Scientist: The target is an ATP-dependent DNA ligase from Nocardia, possibly a single domain of it: MLAKAGRPPQPPGGWCAEMKWDGVRAIAHCTPTGISLWSRNLREITGSYPEIVTALTEITDRRTMLLDGELVAPDDHGAPSFSRLQRRMHVRRPSALLIDQVRVDYIVFDLLGVDDQSLLDDPYRTRRAELADLTLDDGEHVRVPPMWSLAETDAEELLRIAADSGLEGIVCKHGDSIYEPGRRSSAWTKVVLRLTTEAVIVGAVPGNGANATTFGGLVLAGHTPDGRLRCIGGVGTGFTAASRRSIRTALDKVRRETSPLDNPPPPPIAHAAWWVEPVFVADIEYREISGDGLLRHPSFRGIRTDKTPQEITLPNTDG

The starting minibinder is: SRKVIKAQVSFQLMVLRHPRLFFKIKKSGKKIKEKYFKKFFKEFKKKFGVTEKEFREIFNKYV

Folding the sequences together gives this model.
């Protein structure tokens, strides 16, 4: 189930809220024979998080469970850091040293099944009550976060607390809502302090100085509703020297002579860019979208391996 | 209340920052847990104005 971007619901009665955790969505399928972890795109990611598999094995005690949650890598302040999580996301069978250097927690916010019973048709309120009764918080790697009734708690105050705490925002969930696998529903409304989008990498612009051998920025695109690939701007920040080299190596393998865009990019990009096959998906943080559909103040967050380029649409303008 | 929610989120982030400490406290005996409760309550009362009852509920969720 996927949240829609929006504002806190009005009237607030019947709604709940949770803090929005910044990481990678993960479904945990727990059985007597083992634990598996699955990404949003149903790719198996079990091998990347052996410490989470071990923790879930112990606390589920061979019971069948289907859990929904977020994998996060807390920084030195306890706030989720996507850049830290990236050091783990693509590593199958991580070393004990890497596991210790980049600690990962699984934030479990929903229960979809337990034993032989599906909870998909049960209200959110019921699913959270049953989740709480399972006492899955192991004190080390698995956490069940609090939720608040919006009849009793002001959503704007929760947003201020999220801001002060370095969290991404809140998710408002209707207490009577059922779980709709794979569907985007207004019954889950995300209210974010900073906007994010997925974007297809379609090219790069040259760098200078230390970046002359890699790139200055990446050229980004998304699909229109009719399937055309449209430029949404470029991103020049949010990289390390190591990530610039790694991305440049990957892009060099898929270079092309002509733009994959179905419309002309802005002139500065058109004059400077070199092009790649649209096969990589980036996660981008931004402040707003300009009147001409370009991302303003974008920052690169990482490569997404849990999504295909074909499913990437233009960022929502709230229109 | 607002002060309780601030304290709850702050405590949750502190647990995530210091997982080995809180894992040890969670596995410890009642006397050790109470010593840490008093230590953290002094800080949280000063910073957020929470009552002992309010902070006990927060602490017991994670410890």
């Amino acid at each position: 189930m996927l949240a829609k971007a929006g504002r806190p619901p009005q009237p607030p009665g019947g709604w709940c809220a949770e803090m929005k955790w910044d990481g990678v969505r993960a479904i945990a399928h727990c059985t007597p024979t083992g634990i598996s972890l699955w990404s949003r795109n149903l790719r198996e990611i079990t091998g990347s998080y052996p410490e989470i598999v071990t923790a879930l094995t112990e606390i589920t005690d061979r019971r069948t469970m289907l859990l929904d949650g977020e994998l996060v890598a807390p920084d030195d302040h306890g706030a989720p850091s996507f850049s830290r999580l990236q050091r783990r996301m693509h590593v199958r069978r991580p070393s004990a040293l890497l596991i210790d250097q980049v600690r990962v927690d699984y934030i479990v916010f929903d229960l979809l099944g337990v034993d032989d019973q599906s909870l998909l048709d049960d209200p959110y309120r019921t699913r959270r009550a049953e989740l709480a009764d399972l006492t899955l918080d192991d004190g080390e790697h698995v956490r069940v976060p609090p939720m608040w009734s919006l009849a009793e708690t002001d959503a704007e105050e929760l947003l201020r607390i999220a801001a002060d705490s370095g969290l991404e925002g809140i998710v408002c969930k209707h207490g009577d809502s059922i779980y709709e696998p794979g569907r985007r529903s207004s019954a889950w409304t995300k209210v974010v302090l900073r906007l994010t989008t997925e974007a297809v990498i379609v090219g790069a612009v040259p760098g200078n100085g230390a970046n002359a051998t890699t790139f200055g920025g990446l050229v980004l695109a998304g699909h229109t509703p009719d399937g055309r690939l449209r430029c949404i701007g470029g991103v020049g920040t949010g990289f390390t020297a190591a990530s610039r080299r790694s991305i440049r190596t990957a892009l060099d393998k898929v270079r092309r002579e002509t733009s994959p865009l179905d419309n002309p990019p802005p002139p500065p990009i058109a004059h400077a860019a070199w092009w790649v096959e649209p096969v990589f998906v980036a996660d981008i943080e931004y402040r707003e979208i300009s009147g001409d559909g370009l991302l303003r103040h974008p920052s690169f967050r990482g490569i997404r391996t849990d999504k295909t380029p074909q499913e990437i649409t233009l960022p929502n303008t709230d229109g | 209340s607002r002060k309780v929610i601030k304290a709850q989120v702050s405590f949750q982030l502190m647990v995530l920052r210091h997982p080995r400490l809180f894992f040890k406290i969670k596995k410890s005996g009642k006397k050790i847990k109470e010593k840490y409760f008093k230590k953290f309550f002094k800080e949280f009362k000063k910073k957020f104005g929470v009552t002992e009852k309010e902070f006990r509920e927060i602490f017991n969720k994670y410890v």

All structures and effects discussed here are computed predictions, and none has been confirmed by experiment.

What does the binder mutation Arg2→His do?

Colleague: It is predicted to be tolerated, ranking about level with the start. His2, in the first helix, rests against target Glu157. The starting design has no reliably placed binding mode, so there are no old contacts to compare. The start remains our reference, the best design so far.

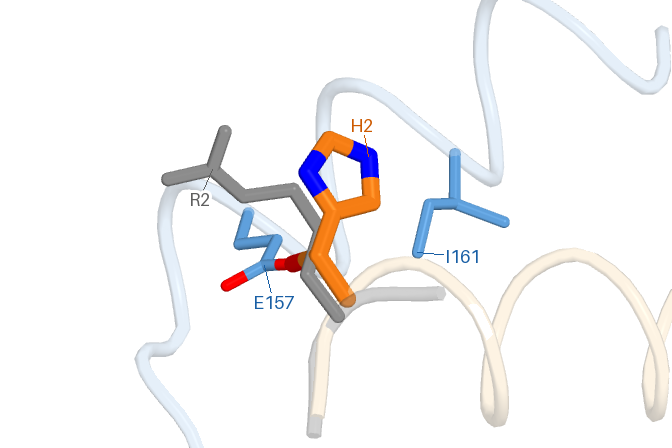
Arg2→His near target Glu157 and Ile161, with the old side chain in gray, the new one in orange and target residues in blue. Each close-up shows one of several predicted models, with close polar atoms joined by dashes; the description keeps to bonds found in a majority of the models.

Scientist: How about Arg2→Trp, together with Lys26→Gln in the second helix?

Colleague: That pair is predicted to be damaging. Neither this variant nor the reference settles convincingly on the target, so contacts cannot explain the decline or assign it to either mutation. Both are dropped.

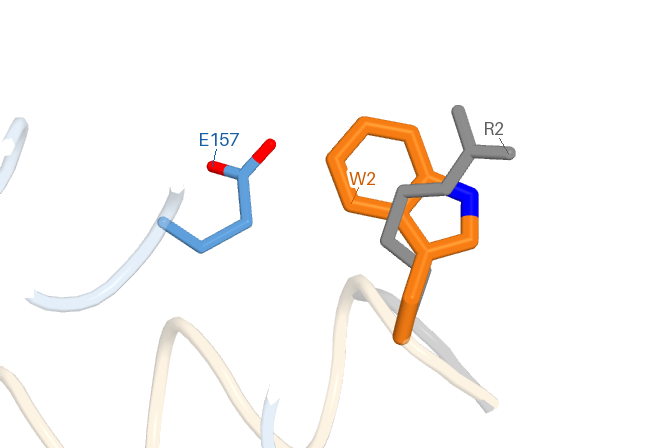
Arg2→Trp near target Glu157, with the old binder laid onto the new pose.

Scientist: What happens with Pro19→Gln and Phe23→Asn?

Colleague: They are predicted to be tolerated, with no real change. Binder position 19 lies in the loop between the first two helices, and position 23 is in the second helix. With amide side chains at both, the binder's placement is as uncertain as before, and the reference stays.

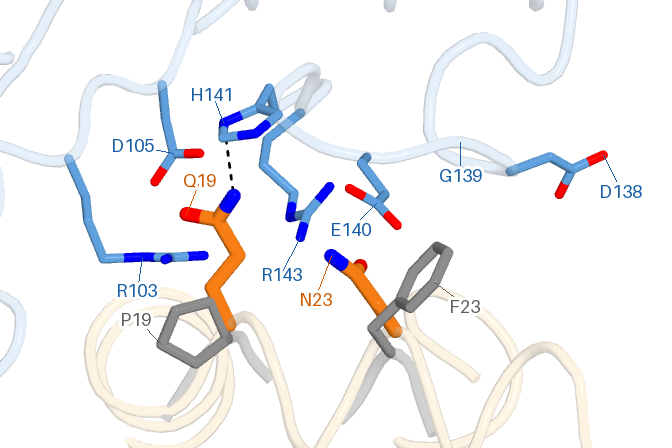
Pro19→Gln and Phe23→Asn with target Arg103, Asp105, Asp138 through His141, and Arg143.

Scientist: And Pro19→Gly with Phe23→Tyr?

Colleague: This combination is predicted to be strongly advantageous. The binder now takes a defined position, with its Tyr23 hydrogen bonding to target Glu58 and lying against target Gly139 and Glu140. Binder Gly19 only grazes target Arg103 and Arg143.

Tyrosine adds a hydroxyl that can donate a hydrogen bond to a carboxylate, while glycine allows backbone shapes that proline forbids. Either could help seat the second helix, and this variant cannot separate them. It becomes the reference, carrying both mutations forward.

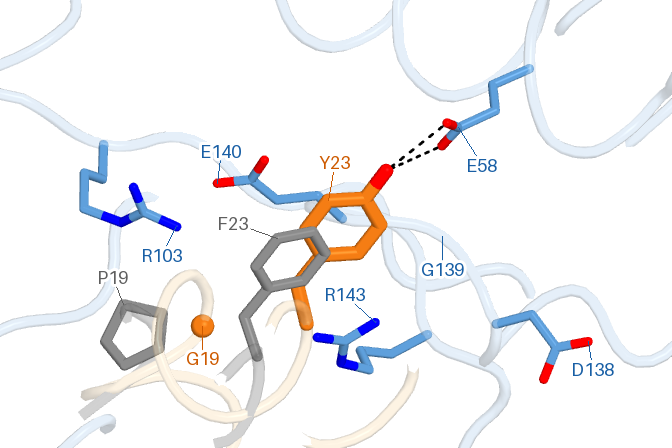
Phe23→Tyr and Pro19→Gly with target Glu58, Arg103, Asp138 through Glu140, and Arg143.

Scientist: In the first helix, what about Gln8→Phe plus Arg17→Met?

Colleague: Together they are predicted to be damaging. Binder Gln8 hydrogen bonds to target Trp148, whereas Phe8 finds no lasting partner. Binder Arg17 lies along target Asp76 and His77, bonding to the Asp76 backbone, while Met17 instead meets target Trp21, Ala79, Ser165 and Leu167.

The whole binder shifts. Its Lys6 and Gln12 gain contacts, but its Ile5 leaves target Trp148, Thr153 and Leu158. The original polar pair may help keep the helix aligned, though I cannot apportion the effect. Neither mutation is kept.

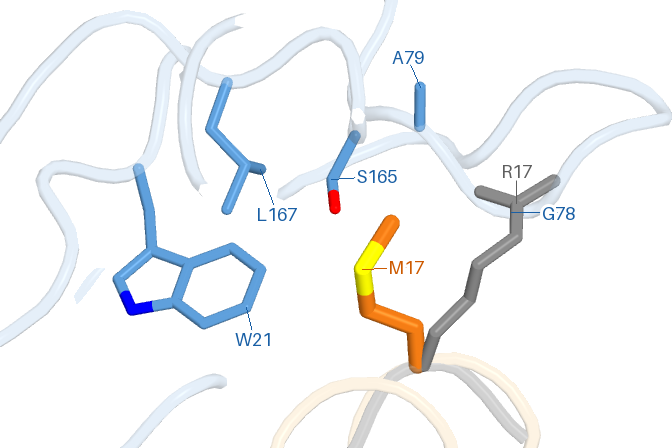
Arg17→Met with target Trp21, Gly78, Ala79, Ser165 and Leu167, the old binder laid onto the new pose.

Scientist: How does Lys61→Arg fare, in the fourth helix?

Colleague: It is predicted to be tolerated, leaving the reference as it is. Binder Lys61 forms a salt bridge with target Asp137 and a hydrogen bond to the backbone of target Val144. Arg61 merely brushes target Asp137 and Pro146. The contacts do not explain why losing those bonds costs so little, although the retained positive charge may still suit the nearby aspartate.

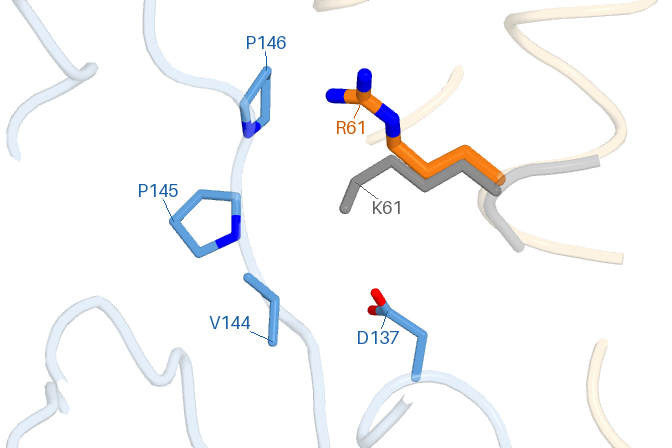
Lys61→Arg beside target Asp137, Val144, Pro145 and Pro146.

Scientist: What is the effect of Leu16→Asn, near the end of the first helix?

Colleague: That mutation is predicted to be advantageous. Leu16 sits against target Trp21, Pro74, Asp105 and Ile107. Asn16 keeps the Pro74 contact, adds one with target Gly78, and hydrogen bonds to both the Gly78 backbone and target Arg143. Nearby, binder Arg20 gains a salt bridge with target Glu140, and binder Phe22 reaches target Gly139.

Binder Arg17 does lose its bond to target Asp76, and binder Lys26 its salt bridge with target Asp138. Still, a small amide seems to suit this site by satisfying polar groups that leucine cannot. Asn16 joins Gly19 and Tyr23 in the new reference.

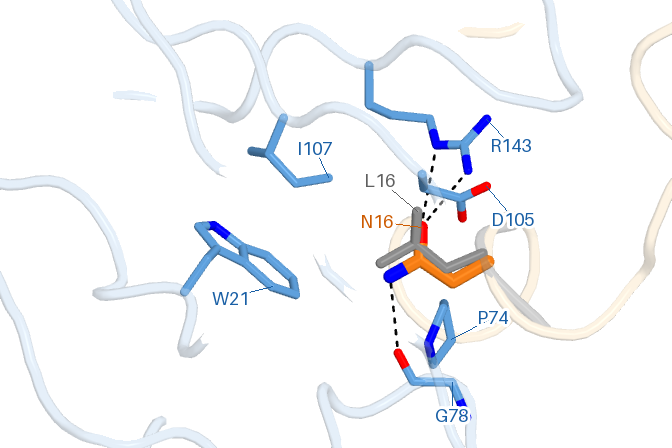
Leu16→Asn among target Trp21, Pro74, Gly78, Asp105, Ile107 and Arg143.

Scientist: What about Ile5→Val with Arg20→Lys?

Colleague: The pair is predicted to be tolerated, without a gain, so it is not carried forward. Binder Ile5 touches target Trp148, Thr153, Leu158 and Ile161, and the shorter valine keeps Trp148 and Ile161. Binder Lys20 still lies against target Glu140 but lacks arginine's salt bridge, and the bridge from binder Arg2 to target Glu157 also goes. Preserving hydrophobicity at one position and charge at the other is apparently enough.

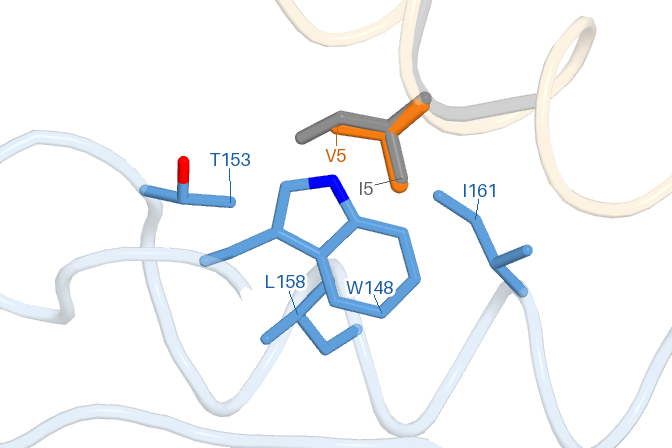
Ile5→Val against target Trp148, Thr153, Leu158 and Ile161.

Scientist: And Gly19→Ala, in the loop?

Colleague: It is predicted to be severely damaging. Both residues only skim the target, glycine at Arg103, Gly139 and Glu140, and alanine at Asp105, Glu140 and Arg143. Just beyond the loop, however, target Gly139 loses its contact with binder Phe22 and its backbone-to-backbone hydrogen bond with binder Tyr23. A restored salt bridge from binder Lys26 to target Asp138 does not compensate. I infer that the loop needs glycine's small size or backbone freedom to position the second helix. Gly19 stays.

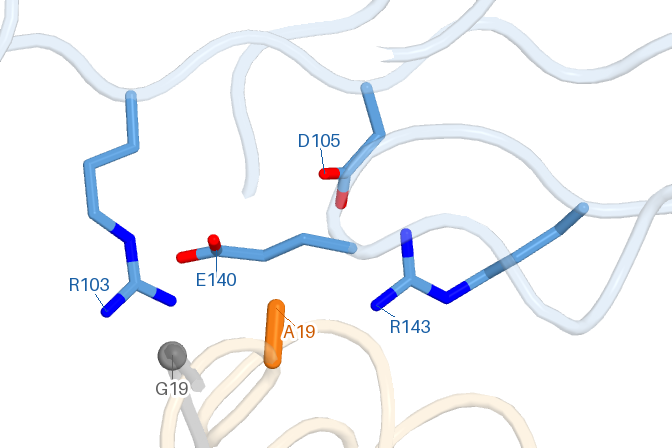
Gly19→Ala near target Arg103, Asp105, Glu140 and Arg143.

Scientist: What does Tyr23→Phe do by itself?

Colleague: Removing the hydroxyl is predicted to be damaging. Binder Phe23 retains contact with target Glu140, but loses tyrosine's packing and hydrogen bonds with target Glu58 and Gly139. The salt bridge from binder Lys27 to Glu58 disappears too, as does the contact between binder Tyr62 and target Asp137. This isolates a contribution from the hydroxyl, which probably anchors the helix at Glu58. The reference keeps tyrosine.

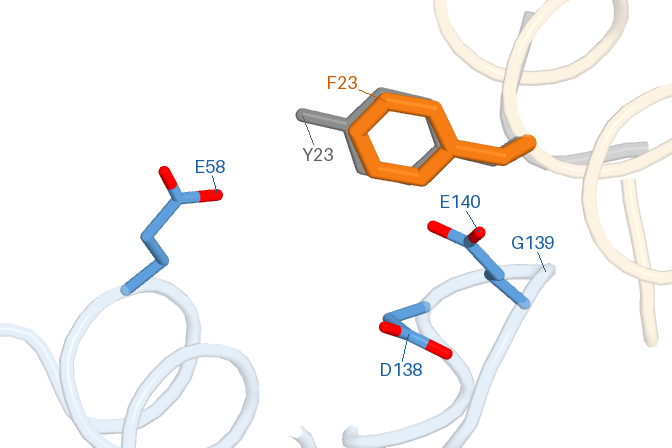
Tyr23→Phe with target Glu58, Asp138, Gly139 and Glu140.

Scientist: How does Val15→Pro with Arg20→Lys compare?

Colleague: This variant is predicted to be very damaging and is set aside. Binder Val15 contacts target Gly139 and Arg143, while Pro15 keeps only Arg143. Binder Lys20 gives up the salt bridge and scarcely reaches target Glu140. Binder Asn16 also loses its bond to Arg143, and packing is lost between binder Leu13 and target Ser165 and between binder Tyr23 and target Glu58.

Proline lacks the backbone amide hydrogen used in helical bonding, so it may distort the end of the first helix. Lys20 is tolerated alongside Val5, making proline the likelier cause, though it is not isolated here.

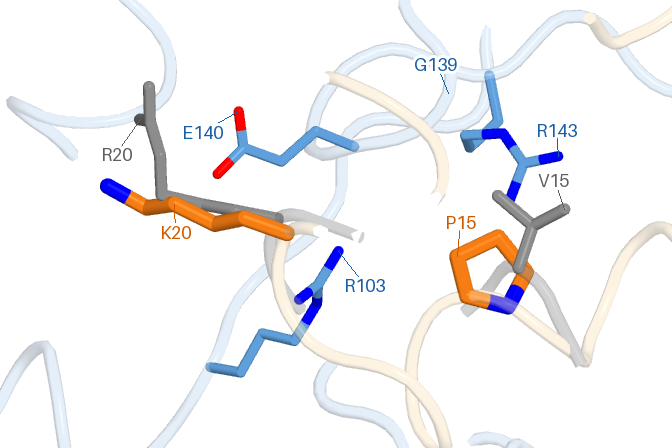
Val15→Pro and Arg20→Lys with target Arg103, Gly139, Glu140 and Arg143.

Scientist: What comes of Arg2→Ile?

Colleague: Isoleucine is predicted to be tolerated, and the reference is unchanged. Like arginine, it rests on target Glu157, but it cannot form the salt bridge. That suggests this charge pair at the binder's tip contributes little.

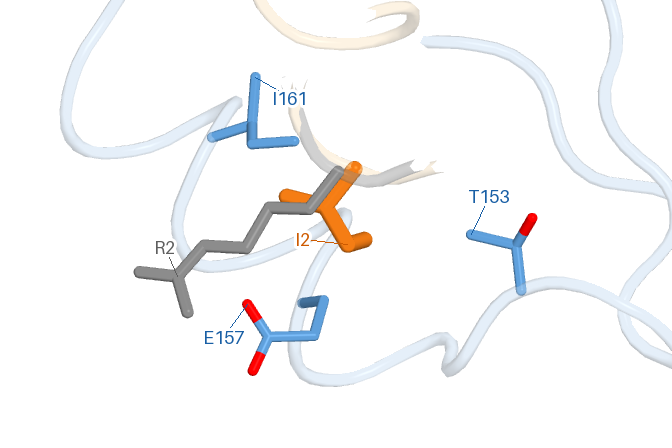
Arg2→Ile near target Thr153, Glu157 and Ile161.

Scientist: And Gln8→Leu?

Colleague: That one is predicted to be damaging. Leucine trades glutamine's hydrogen bond to target Trp148 for packing against target Pro146 and Trp148. Meanwhile binder Val9 loses touch with Trp148, binder Ile5 with target Thr153, and binder Arg20 moves toward target Asp100 and the like-charged Arg103. Both variants with a hydrophobic residue at position 8 fall behind, consistent with a directional hydrogen bond helping to align the helix. Gln8 is retained.

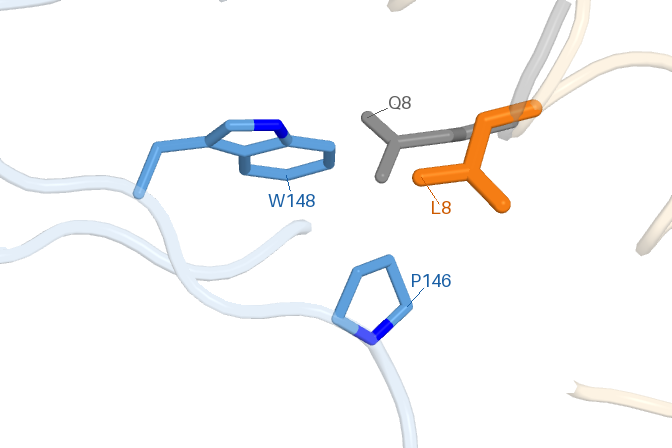
Gln8→Leu beside target Pro146 and Trp148.

Scientist: What about Phe22→Leu, in the second helix?

Colleague: The swap is predicted to be damaging, so Phe22 stays. Its ring lies on target Gly139, whereas leucine makes no consistent contact. Binder Tyr23 loses its backbone bond to Gly139 and its packing on target Glu58, and binder Lys27 loses its salt bridge there. A flat ring plausibly fits the exposed backbone of a glycine better than a branched side chain does.

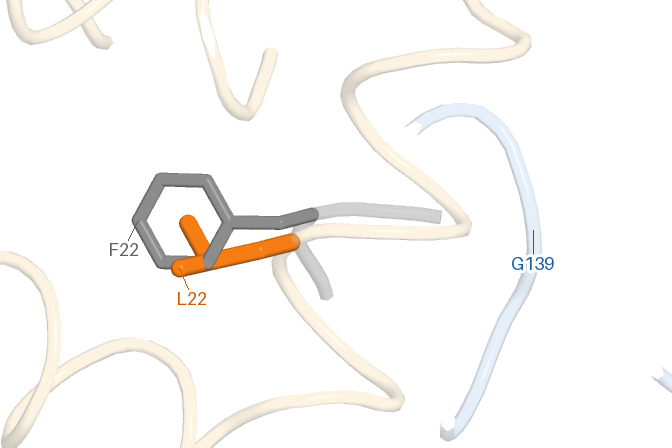
Phe22→Leu next to target Gly139.

Scientist: How do Arg2→Leu and Lys61→Leu fare together?

Colleague: They are predicted to be damaging, and neither is kept. Binder Leu2 touches target Glu157 without the salt bridge. Binder Leu61 hardly meets target Asp137, losing both that salt bridge and the bond to target Val144. Binder Arg20, Phe22 and Tyr23 also lose packing. Since Ile2 and Arg61 are tolerated, the missing positive charge at position 61 is a reasonable suspect, but the pair cannot establish that.

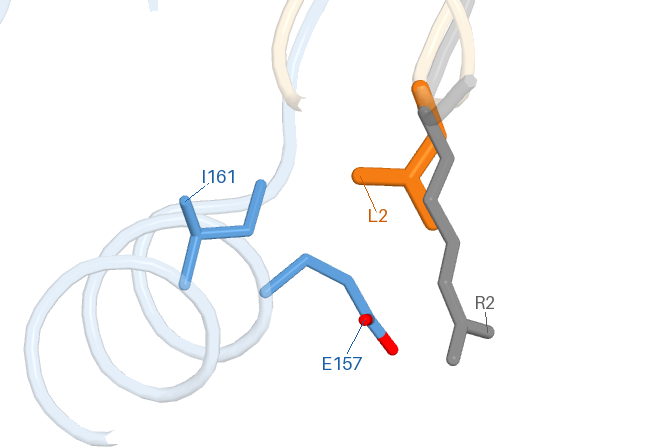
Arg2→Leu near target Glu157 and Ile161.

Scientist: What happens with Asn16→Gln and Gly19→Glu?

Colleague: The combination is predicted to be highly damaging. Binder Gln16 keeps asparagine's contacts with target Pro74 and Gly78 but loses the bond to target Arg143. Binder Glu19 engages far more than glycine, forming a salt bridge with Arg143 and bonding to the backbone of target His141. Yet it sits near the like charge of target Asp105, and binder Arg20 loses its hold on target Glu140. As with alanine, a side chain at position 19 may disturb the loop, though Gln16 could share the blame. The reference stands.

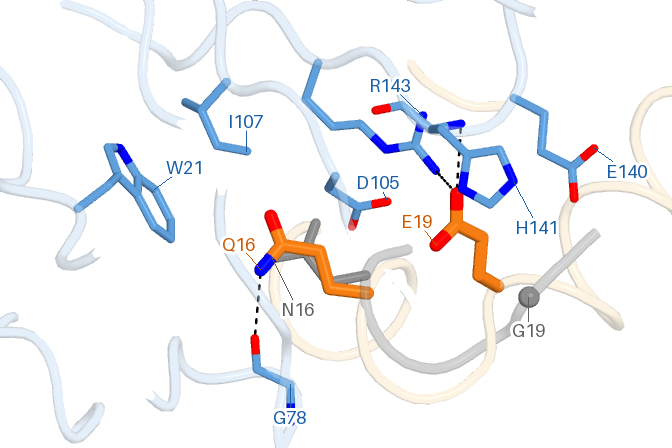
Asn16→Gln and Gly19→Glu with target Trp21, Gly78, Asp105, Ile107, Glu140, His141 and Arg143.

Scientist: Which design ranks best overall?

Colleague: The one carrying Leu16→Asn, Pro19→Gly and Phe23→Tyr. It ranks far above the start and has a confidently predicted interface. Its sequence is: SRKVIKAQVSFQLMVNRHGRLFYKIKKSGKKIKEKYFKKFFKEFKKKFGVTEKEFREIFNKYV

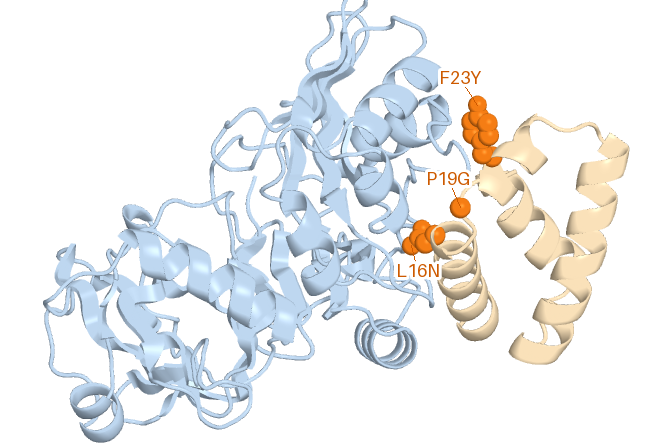
The whole final complex, with the target in pale blue, the binder in pale orange and side chains that differ from the start as orange spheres.

Scientist: So what does this target want from a binder?

Colleague: Along the first helix, the predictions favor isoleucine or valine at position 5, which joins binder Val9 against target Trp148 and Ile161. They also favor well-placed amides: Gln8 for target Trp148, and Asn16 for target Gly78 and Arg143. Glycine is strongly preferred at loop position 19. In the second helix, aromatic Phe22 covers target Gly139, while Tyr23 bonds to target Glu58 and the Gly139 backbone. A positive residue at position 61 seems to suit target Asp137, whereas position 2 can do without its charge.

The predictions argue against a side chain at 19, hydrophobic replacements at 8, losing the ring at 22 or the hydroxyl at 23, and probably proline at 15. They tend to favor residues that keep both helices seated over those that add contacts at their neighbors' expense.